# Shaping a helical minibinder against a DUF2059 protein

One tyrosine stands out in the binding site of the DUF2059 domain-containing protein from Acinetobacter gerneri: it meets both the first and the third helix of the starting design, a 66-residue minibinder. All structures and outcomes described here came from a prediction model's reading of the interface, and none from the bench.

Target sequence: MHFYKKMMALLGSTLIGVNVWATPVNSSTAEKYFIYQDLNNKIQLKKVDPKNFQDYAVGKVEKKSQGLVVSEDSRTKATAEIRDLYRDFVLSKLTAIQTNTIDIYKQEFLKQQTEETVKSQLDFYQTPAGKSVLSKQLKKQEFMQNLSKEIPVLISQQDDFQNQLKNALANGAYQ

Starting binder: MLEEVEKKFEKFQKNPQKYTEEEIMELLKEYMQAASITKDKKDWKKLIAMILVVLAALILKILANN

Predicted complex (target, then binder):
């Protein structure tokens, strides 16, 4: 089994990786393919409920204000700043996961294809059989693999965020 | 399958703060497994959206617990 995998990789690399012989995918042709494959549509992060960021920010401010006399205006300002820190960190990381996964797939696709192979696939997708294949086609392996790699990285970046949060508390309404 | 996942997700969304970090991690793993075996493109997109919401809650829980 290992031999066949190496043989297929070698043949594919020889046929696809020869840039002098193969016509690279034209950018307009690639974009049509990505539209057919639904690779330009991002999953909307609006469904991440902003109330969650607010609720955690309220809890953090409440904890830090125990035993202190803090004005309502100071509480409101600190809560808004901490909410925005939570939101910005979480949403930026989620956006990066989606963007990186899509870009990795697009890059791997372009390396493995030629202008001619993509045009043939586009022609096929215009047939009833091709449209049926499109409704079932999914590049989920690359997404799941990238997501699995990114979760530990996100968790490990917590220390930098906690320093930013501490600074926001020190510079904002609390000291 | 998707119906069961959606019901569990709706329950989670009503009060995500009641879930422990471990419970959120298990929910995330369950949804990632469901997505890995889903063949329908529209269903897969729904699952990924739910995964991202659960992941957001996990990150928040970890950040808030420090």
């Amino acid at each position: 089994m290992h031999f066949y995998k190496k043989m297929m990789a070698l043949l594919g690399s020889t046929l696809i990786g020869v840039n002098v012989w193969a016509t690279p995918v034209n950018s307009s042709t690639a974009e049509k393919y990505f539209i057919y494959q639904d690779l330009n549509n991002k999953i909307q992060l609006k469904k991440v409920d902003p109330k969650n960021f607010q609720d955690y920010a309220v809890g953090k401010v409440e904890k830090k204000s125990q035993g202190l006399v803090v004005s309502e205006d100071s509480r409101t300002k600190a809560t808004a700043e901490i909410r925005d820190l939570y939101r910005d960190f979480v949403l930026s990381k989620l956006t990066a996961i989606q963007t990186n996964t899509i870009d990795i797939y697009k890059q791997e696709f372009l390396k493995q294809q030629t202008e001619e192979t993509v045009k043939s696939q586009l022609d096929f997708y215009q047939t009833p059989a091709g449209k049926s294949v499109l409704s079932k086609q999914l590049k989920k392996q690359e997404f799941m693999q990238n997501l699995s790699k990114e979760i530990p990285v996100l968790i490990s970046q917590q220390d930098d965020f906690q320093n930013q949060l501490k600074n926001a508390l020190a510079n904002g309404a609390y000291q | 399958m998707l119906e069961e996942v959606e019901k569990k997700f709706e329950k989670f969304q009503k009060n995500p703060q009641k879930y422990t970090e471990e419970e959120i991690m298990e929910l995330l793993k369950e949804y990632m497994q469901a997505a890995s075996i889903t063949k329908d493109k529209k269903d897969w997109k729904k699952l990924i959206a739910m995964i991202l919401v659960v992941l957001a809650a996990l990150i928040l829980k970890i950040l808030a617990n420090n």

The tyrosine is target Y56. Beyond it, the binder's third helix ran along a largely hydrophobic surface that included target F89, V90, L94 and I155, while its second helix lay against target M144. Each mutant was made from, and compared with, the best design so far, called the incumbent. Changed residues always belong to the binder.

## 1. I37->T, A49->E, A57->N

I37, in helix 2, grazed target K140. In helix 3, A49 brushed target I43 and A57 had no lasting partner. The mutant was predicted to bind more tightly and became the incumbent.

E49 lay against target I43 and formed a salt bridge with target K47, N57 hydrogen-bonded to target N52, and T37 remained peripheral. The new polar pairings plausibly outweighed hydrogen bonds lost at binder K41 and N66, although no change was tested alone.

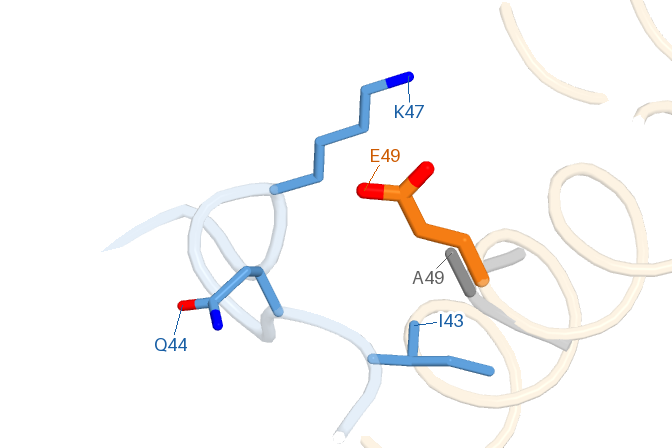
A49->E beside target I43, Q44 and K47, with the old side chain gray, the new one orange and target residues blue. Dashes in these pictures mark polar contacts in a single prediction; the text counts only contacts that most of the models share.

## 2. W44->M, K45->H

Early in helix 3, W44 rested against target K140 and F143, and K45 formed a salt bridge with target D38. Predicted binding was essentially unchanged, so the incumbent stayed.

M44 retained target K140, while H45 merely skimmed target I43. Binder I48 and I51 picked up target L138 and F143, respectively, which may have offset the lost aromatic contact and salt bridge.

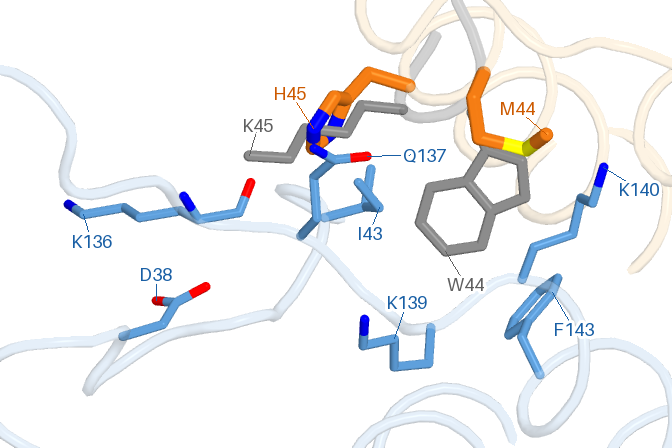
W44->M and K45->H near target D38, I43, K140 and F143.

## 3. L55->I, L60->I, A64->M

Along helix 3, L55 touched target L94 and I151, and L60 sat among target F53, Y56, Y86 and V90. A64 met target Y56 and made a backbone hydrogen bond to target K60. The modelled interface deteriorated sharply, and the mutant was discarded.

The binder could not be placed reliably, leaving no contacts to interpret. Isoleucine branches closer to the backbone than leucine, and methionine needs more room than alanine, so any of these changes might have spoiled the fit.

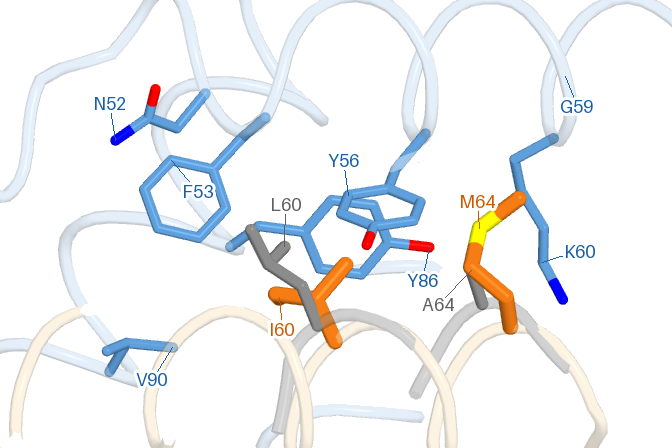
L60->I and A64->M with target F53, Y56, K60 and Y86.

## 4. P16->I, L52->A

P16, in helix 1, lightly touched target N52; L52, in helix 3, pressed against target I43, L45 and Q98. This pair was predicted to improve binding greatly and was carried forward.

I16 brushed target N52 and Y56, and A52 kept only target L45. Elsewhere, binder S36 gained target Q141, while binder W44 exchanged target F143 for M144 and hydrogen-bonded to the backbone of target K42. The salt bridge from binder K45 disappeared. Removing bulk may have let the helix settle, though replacing a helix-straining proline could also have contributed.

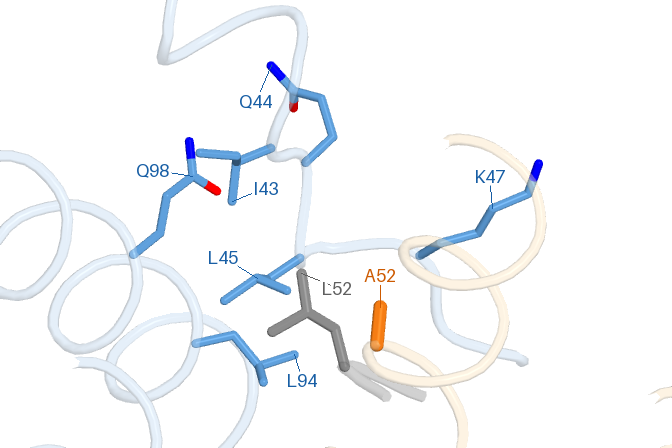
L52->A beside target I43, L45, K47 and Q98.

## 5. A56->Y, N57->Y

Binder A56 nestled against target V48, and its neighbour N57 hydrogen-bonded to target N52. With both replaced, the design was predicted to bind far more weakly and was set aside.

No trustworthy arrangement of the complex emerged. An aromatic ring probably could not fit the space occupied by the alanine's methyl group, but the second tyrosine may have shared the blame.

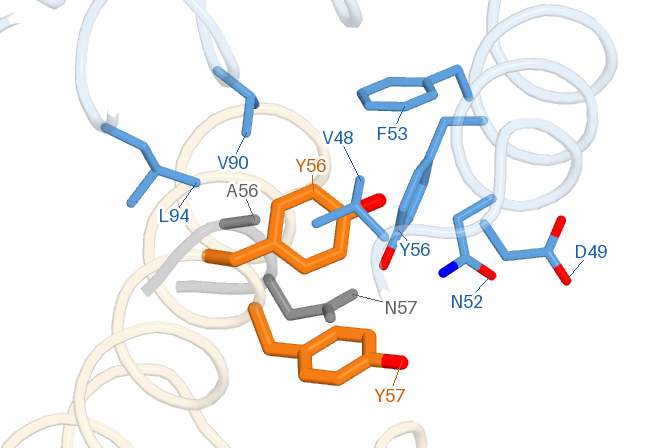
A56->Y and N57->Y among target V48, N52, F53 and V90.

## 6. S36->D, E49->Y

S36, in helix 2, lay against target Q141 and M144, while E49 paired with target K47. The changes were predicted to impair binding severely, and neither was kept.

D36 made only glancing contact with the serine's partners. Y49 still leaned on target K47 but could not form the salt bridge, and binder T38 and W44 lost their hydrogen bonds. Both the missing charge pair and a carboxylate placed beside methionine could have been costly.

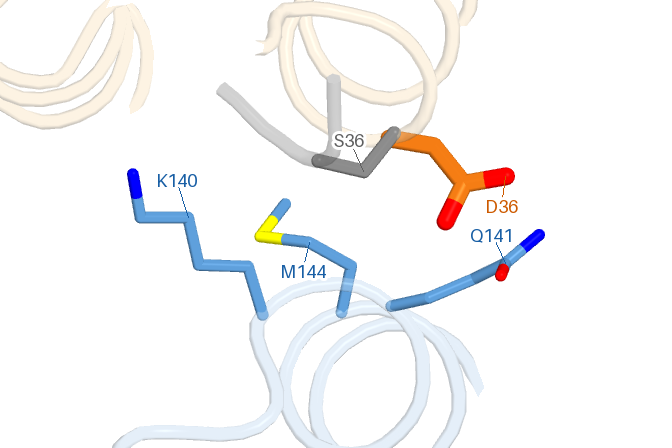
S36->D next to target K140, Q141 and M144.

## 7. K41->V, A56->I, I59->L

In helix 3, K41 touched target S135, A56 touched target V48, and I59 was cradled by target F89, V90, L94 and I155. The modelled interface deteriorated markedly, leaving the incumbent in place.

V41 only grazed target K140, I56 met target K47, V90 and L94 instead of V48, and L59 lost target F89. The hydrogen bonds of binder T38 and W44 again vanished. Extra bulk at position 56 may have displaced the helix, suggesting that hydrophobicity alone was insufficient here.

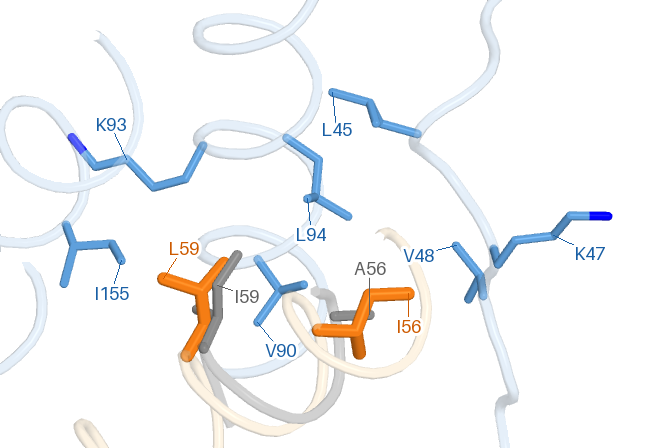
I59->L and A56->I among target K47, V48, V90, L94 and I155.

## 8. I16->V, L60->Y

I16 skimmed target N52 and Y56, and L60 was surrounded by target N52, F53, Y56, Y86 and V90. The mutant was predicted to bind more weakly and was not retained.

V16 still brushed target Y56. Y60 kept most of the leucine's partners and hydrogen-bonded to the backbone of target F53, but binder I59 lost target L94. The ring seemed to be accommodated at some cost to neighbouring packing, although the valine's effect could not be separated.

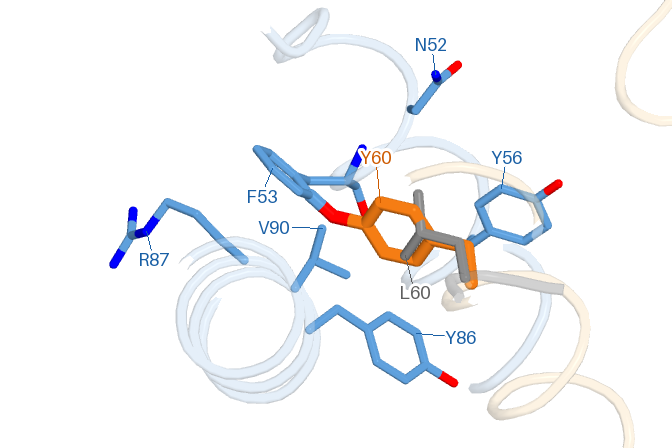
L60->Y with target N52, F53, Y56, Y86 and V90.

## 9. T38->V, V53->L, I59->E

T38, in the loop before helix 3, made a backbone hydrogen bond to target K140. V53 brushed target K47, and I59 occupied the hollow around target V90. Predicted binding was much weaker, so the incumbent remained.

The binder adopted a different pose, with V38 disengaged, L53 against target I104, and E59 against target I43 and Y105. The cost of burying a charge in the original hydrophobic hollow was a likely contributor.

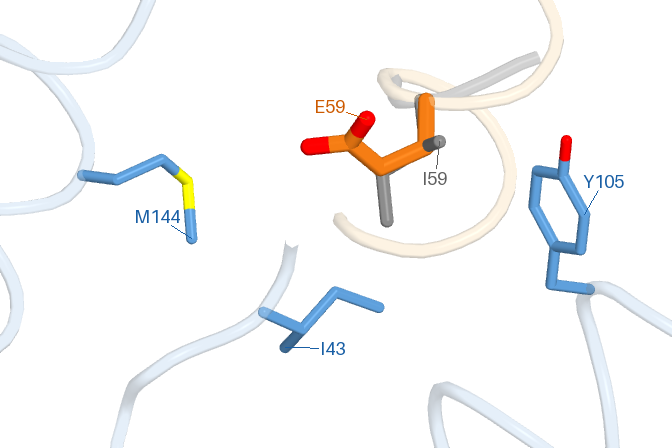
I59->E near target I43, Y105 and M144, with the old binder laid onto the new pose.

## 10. L2->K, M25->H

Neither L2, in the N-terminal loop, nor M25, in helix 2, made persistent contact with the target. The modelled interface improved, and this mutant became the incumbent.

K2 and H25 also stayed clear of the target. Binder I16 settled against target Y56 and binder A52 gained target K47, while binder N57 lost its hydrogen bond. The contacts did not explain how these remote changes helped.

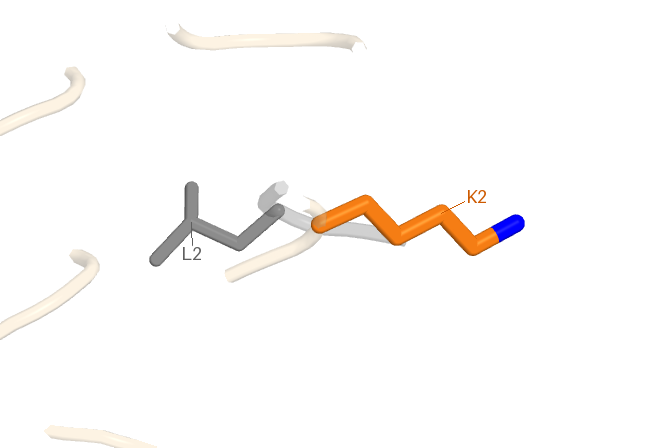
L2->K, with no target residue close enough to be drawn.

## 11. K39->F, I51->Q, L63->R

The loop residue K39 grazed target K140. In helix 3, I51 touched target M144, and L63 sat among target Y86, F89, Q158 and F161. Together the changes were predicted to impair binding greatly, and all were dropped.

The complex had no dependable predicted pose. Two hydrophobic contact residues had become polar or charged, which probably suited neither the methionine nor the aromatic cluster.

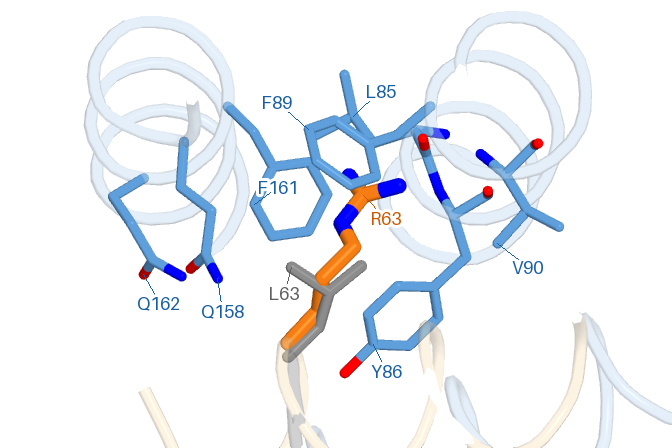
L63->R near target Y86, F89, Q158 and F161, with the mutant laid onto the earlier design's pose.

## 12. I59->L, L63->R

I59 and L63, a helical turn apart, both touched target F89 and filled adjoining parts of the hydrophobic surface. The mutant was predicted to bind far more weakly and did not replace the incumbent.

The binder moved, bringing L59 against target I43, Y105, L138 and F143. R63 met target F109 and hydrogen-bonded to target Y33, Q37, Y105 and Y125. Because L59 had appeared in mutant 7 without such a move, arginine was the likelier cause of the relocation.

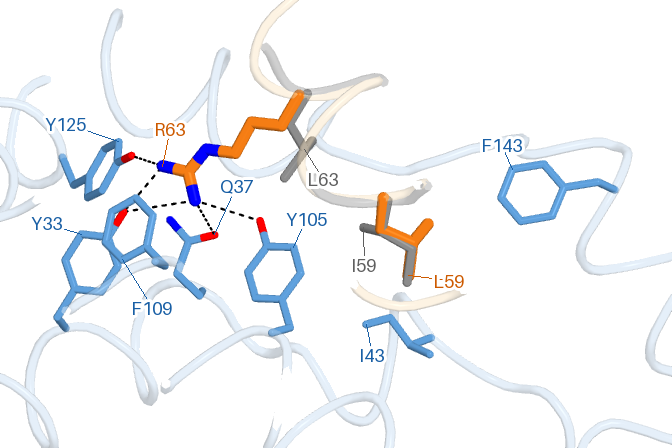
L63->R and I59->L among target Y33, Q37, I43, Y105 and Y125, with the old binder laid onto the new pose.

## 13. S36->H, I59->V

S36 contacted target Q141 and M144, and I59 spanned target F89, V90, L94 and I155. The modelled interface deteriorated substantially, and the pair was rejected.

H36 lost target M144, V59 reached only target V90 and I155, and binder W44 lost its hydrogen bond. Valine apparently underfilled the hollow, while histidine, like aspartate before it, may have been unable to sit as closely as serine.

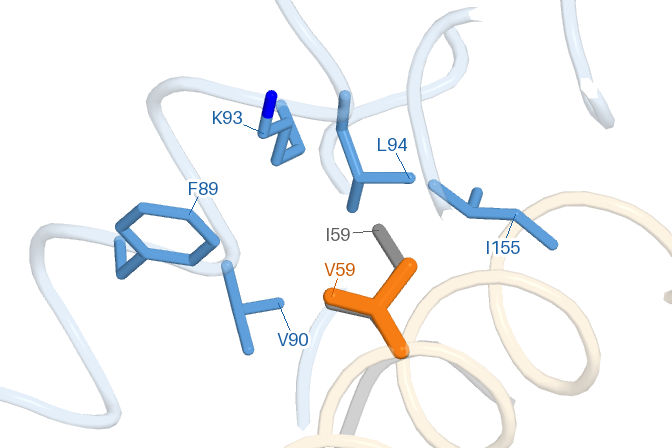
I59->V with target F89, V90, L94 and I155.

## 14. T37->E, W44->Q, A56->G

T37 brushed target Q141, and A56 rested against target V48. W44 lay across target L138, K140 and M144, hydrogen-bonding to the backbone of target K42. A large loss of binding was predicted, so the incumbent stood.

E37 had no regular partner, and Q44 and G56 made only faint contacts. Methionine had been tolerated at position 44 in an earlier background, so glutamine may have offered too little hydrophobic surface. Glycine removed a contacting methyl group and could also have loosened the helix.

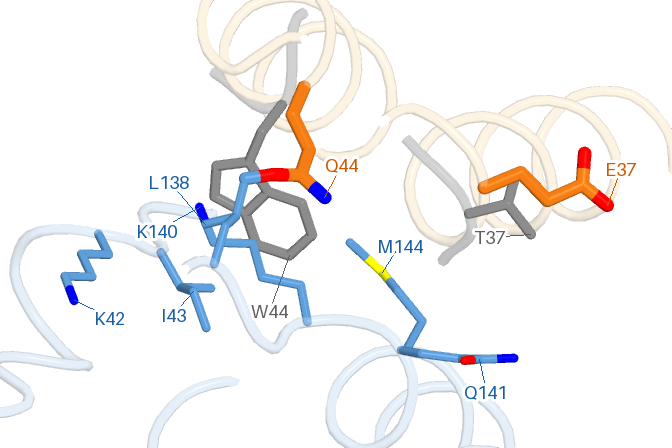
W44->Q and T37->E near target K42, L138, K140, Q141 and M144.

## 15. A56->L, A64->I

Binder A56 faced target V48, while A64 lay against target Y56 with its backbone bonded to target K60. These changes were predicted to impair binding severely and were not kept.

The binder's position could not be predicted with confidence. Each alanine had now been enlarged repeatedly with poor results, suggesting that both marked points of close approach, although neither was changed alone.

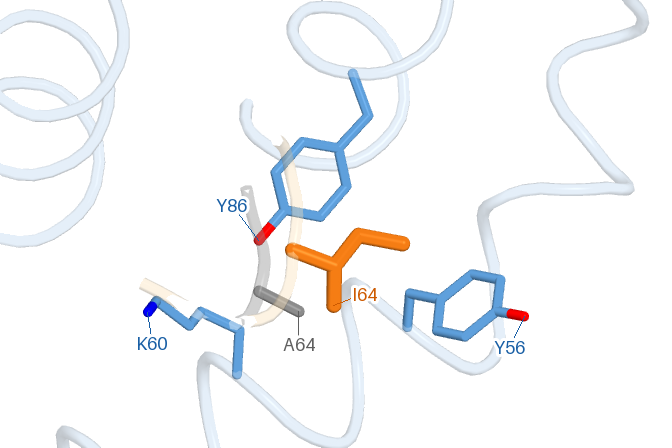
A64->I beside target Y56, K60 and Y86.

## 16. T38->D, A52->Y, N66->Q

T38 made its backbone hydrogen bond to target K140, A52 touched target L45 and K47, and the terminal N66 hydrogen-bonded to target Q158. The mutant was predicted to bind much more weakly and was discarded.

D38 lost its bond, Y52 met target Q98 and F143 instead, and Q66 bonded through its backbone to target K60. Binder I16, S36 and K41 also lost contacts. Together with mutant 4, this suggested that bulk at position 52 hindered the binder's seating.

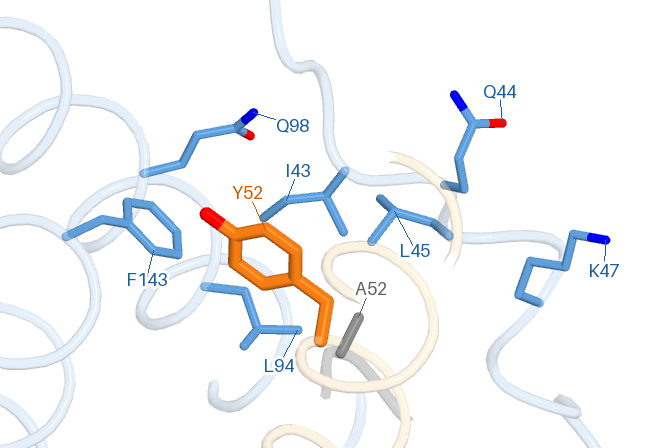
A52->Y among target L45, K47, Q98 and F143.

## 17. N57->A, L63->I

N57 by now only skimmed target N52 and Y56, while L63 sat among target Y86, F89, Q158 and F161. Predicted binding stayed about level, and the incumbent was retained.

A57 made no lasting contact. I63 preserved the aromatic partners and formed a backbone hydrogen bond to target Q162, though binder I16, A52 and L60 each lost some packing. The cluster apparently accepted either aliphatic isomer, and the asparagine seemed dispensable.

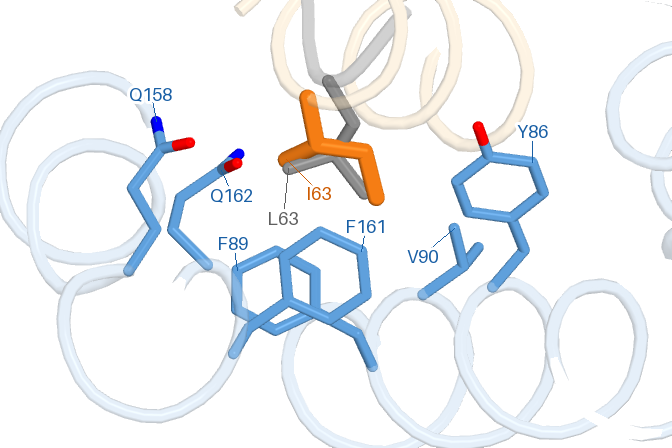
L63->I with target Y86, F89, Q158, F161 and Q162.

## What the target wants from a binder

The best design was mutant 10, carrying L2->K, P16->I, M25->H, I37->T, A49->E, L52->A and A57->N. Its interface was modelled confidently, and it was predicted to bind far more tightly than the starting design.

Final binder: MKEEVEKKFEKFQKNIQKYTEEEIHELLKEYMQAASTTKDKKDWKKLIEMIAVVLANLILKILANN

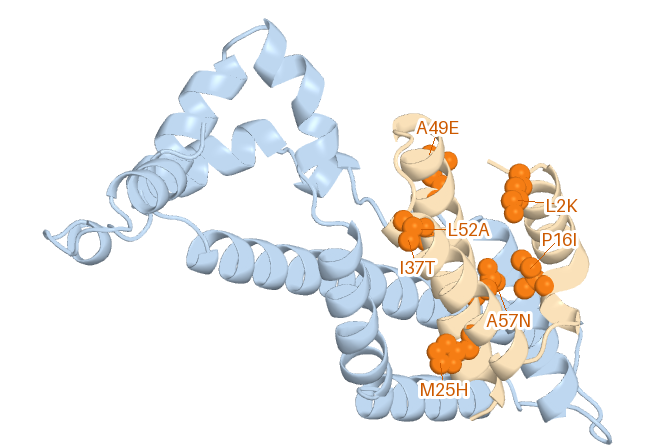
The whole final complex, with the target pale blue, the binder pale orange and side chains that differ from the start as orange spheres.

Because changes always came in groups, preferences at single positions remained inferences. The predictions favored a closely fitted aliphatic face on binder helix 3: leucine at 55 against target L94 and I151, isoleucine at 59 between target F89, V90, L94 and I155, leucine at 60 beside target F53, Y56 and Y86, and leucine or isoleucine at 63 in the aromatic cluster. Between these, they favored alanine at binder positions 52, 56 and 64.

Near target K140 and M144, the predictions favored a binder with a small serine at 36, threonine at 38 and a sizeable hydrophobic residue at 44, such as tryptophan. Glutamate at binder position 49 complemented target K47, whereas binder K45 and N57 appeared to matter little.

The predictions argued against charge at binder positions 59 and 63, resizing or reshaping I59, enlarging the interfacial alanines, and glycine at 56. New hydrogen bonds did not compensate for a disturbed hydrophobic fit.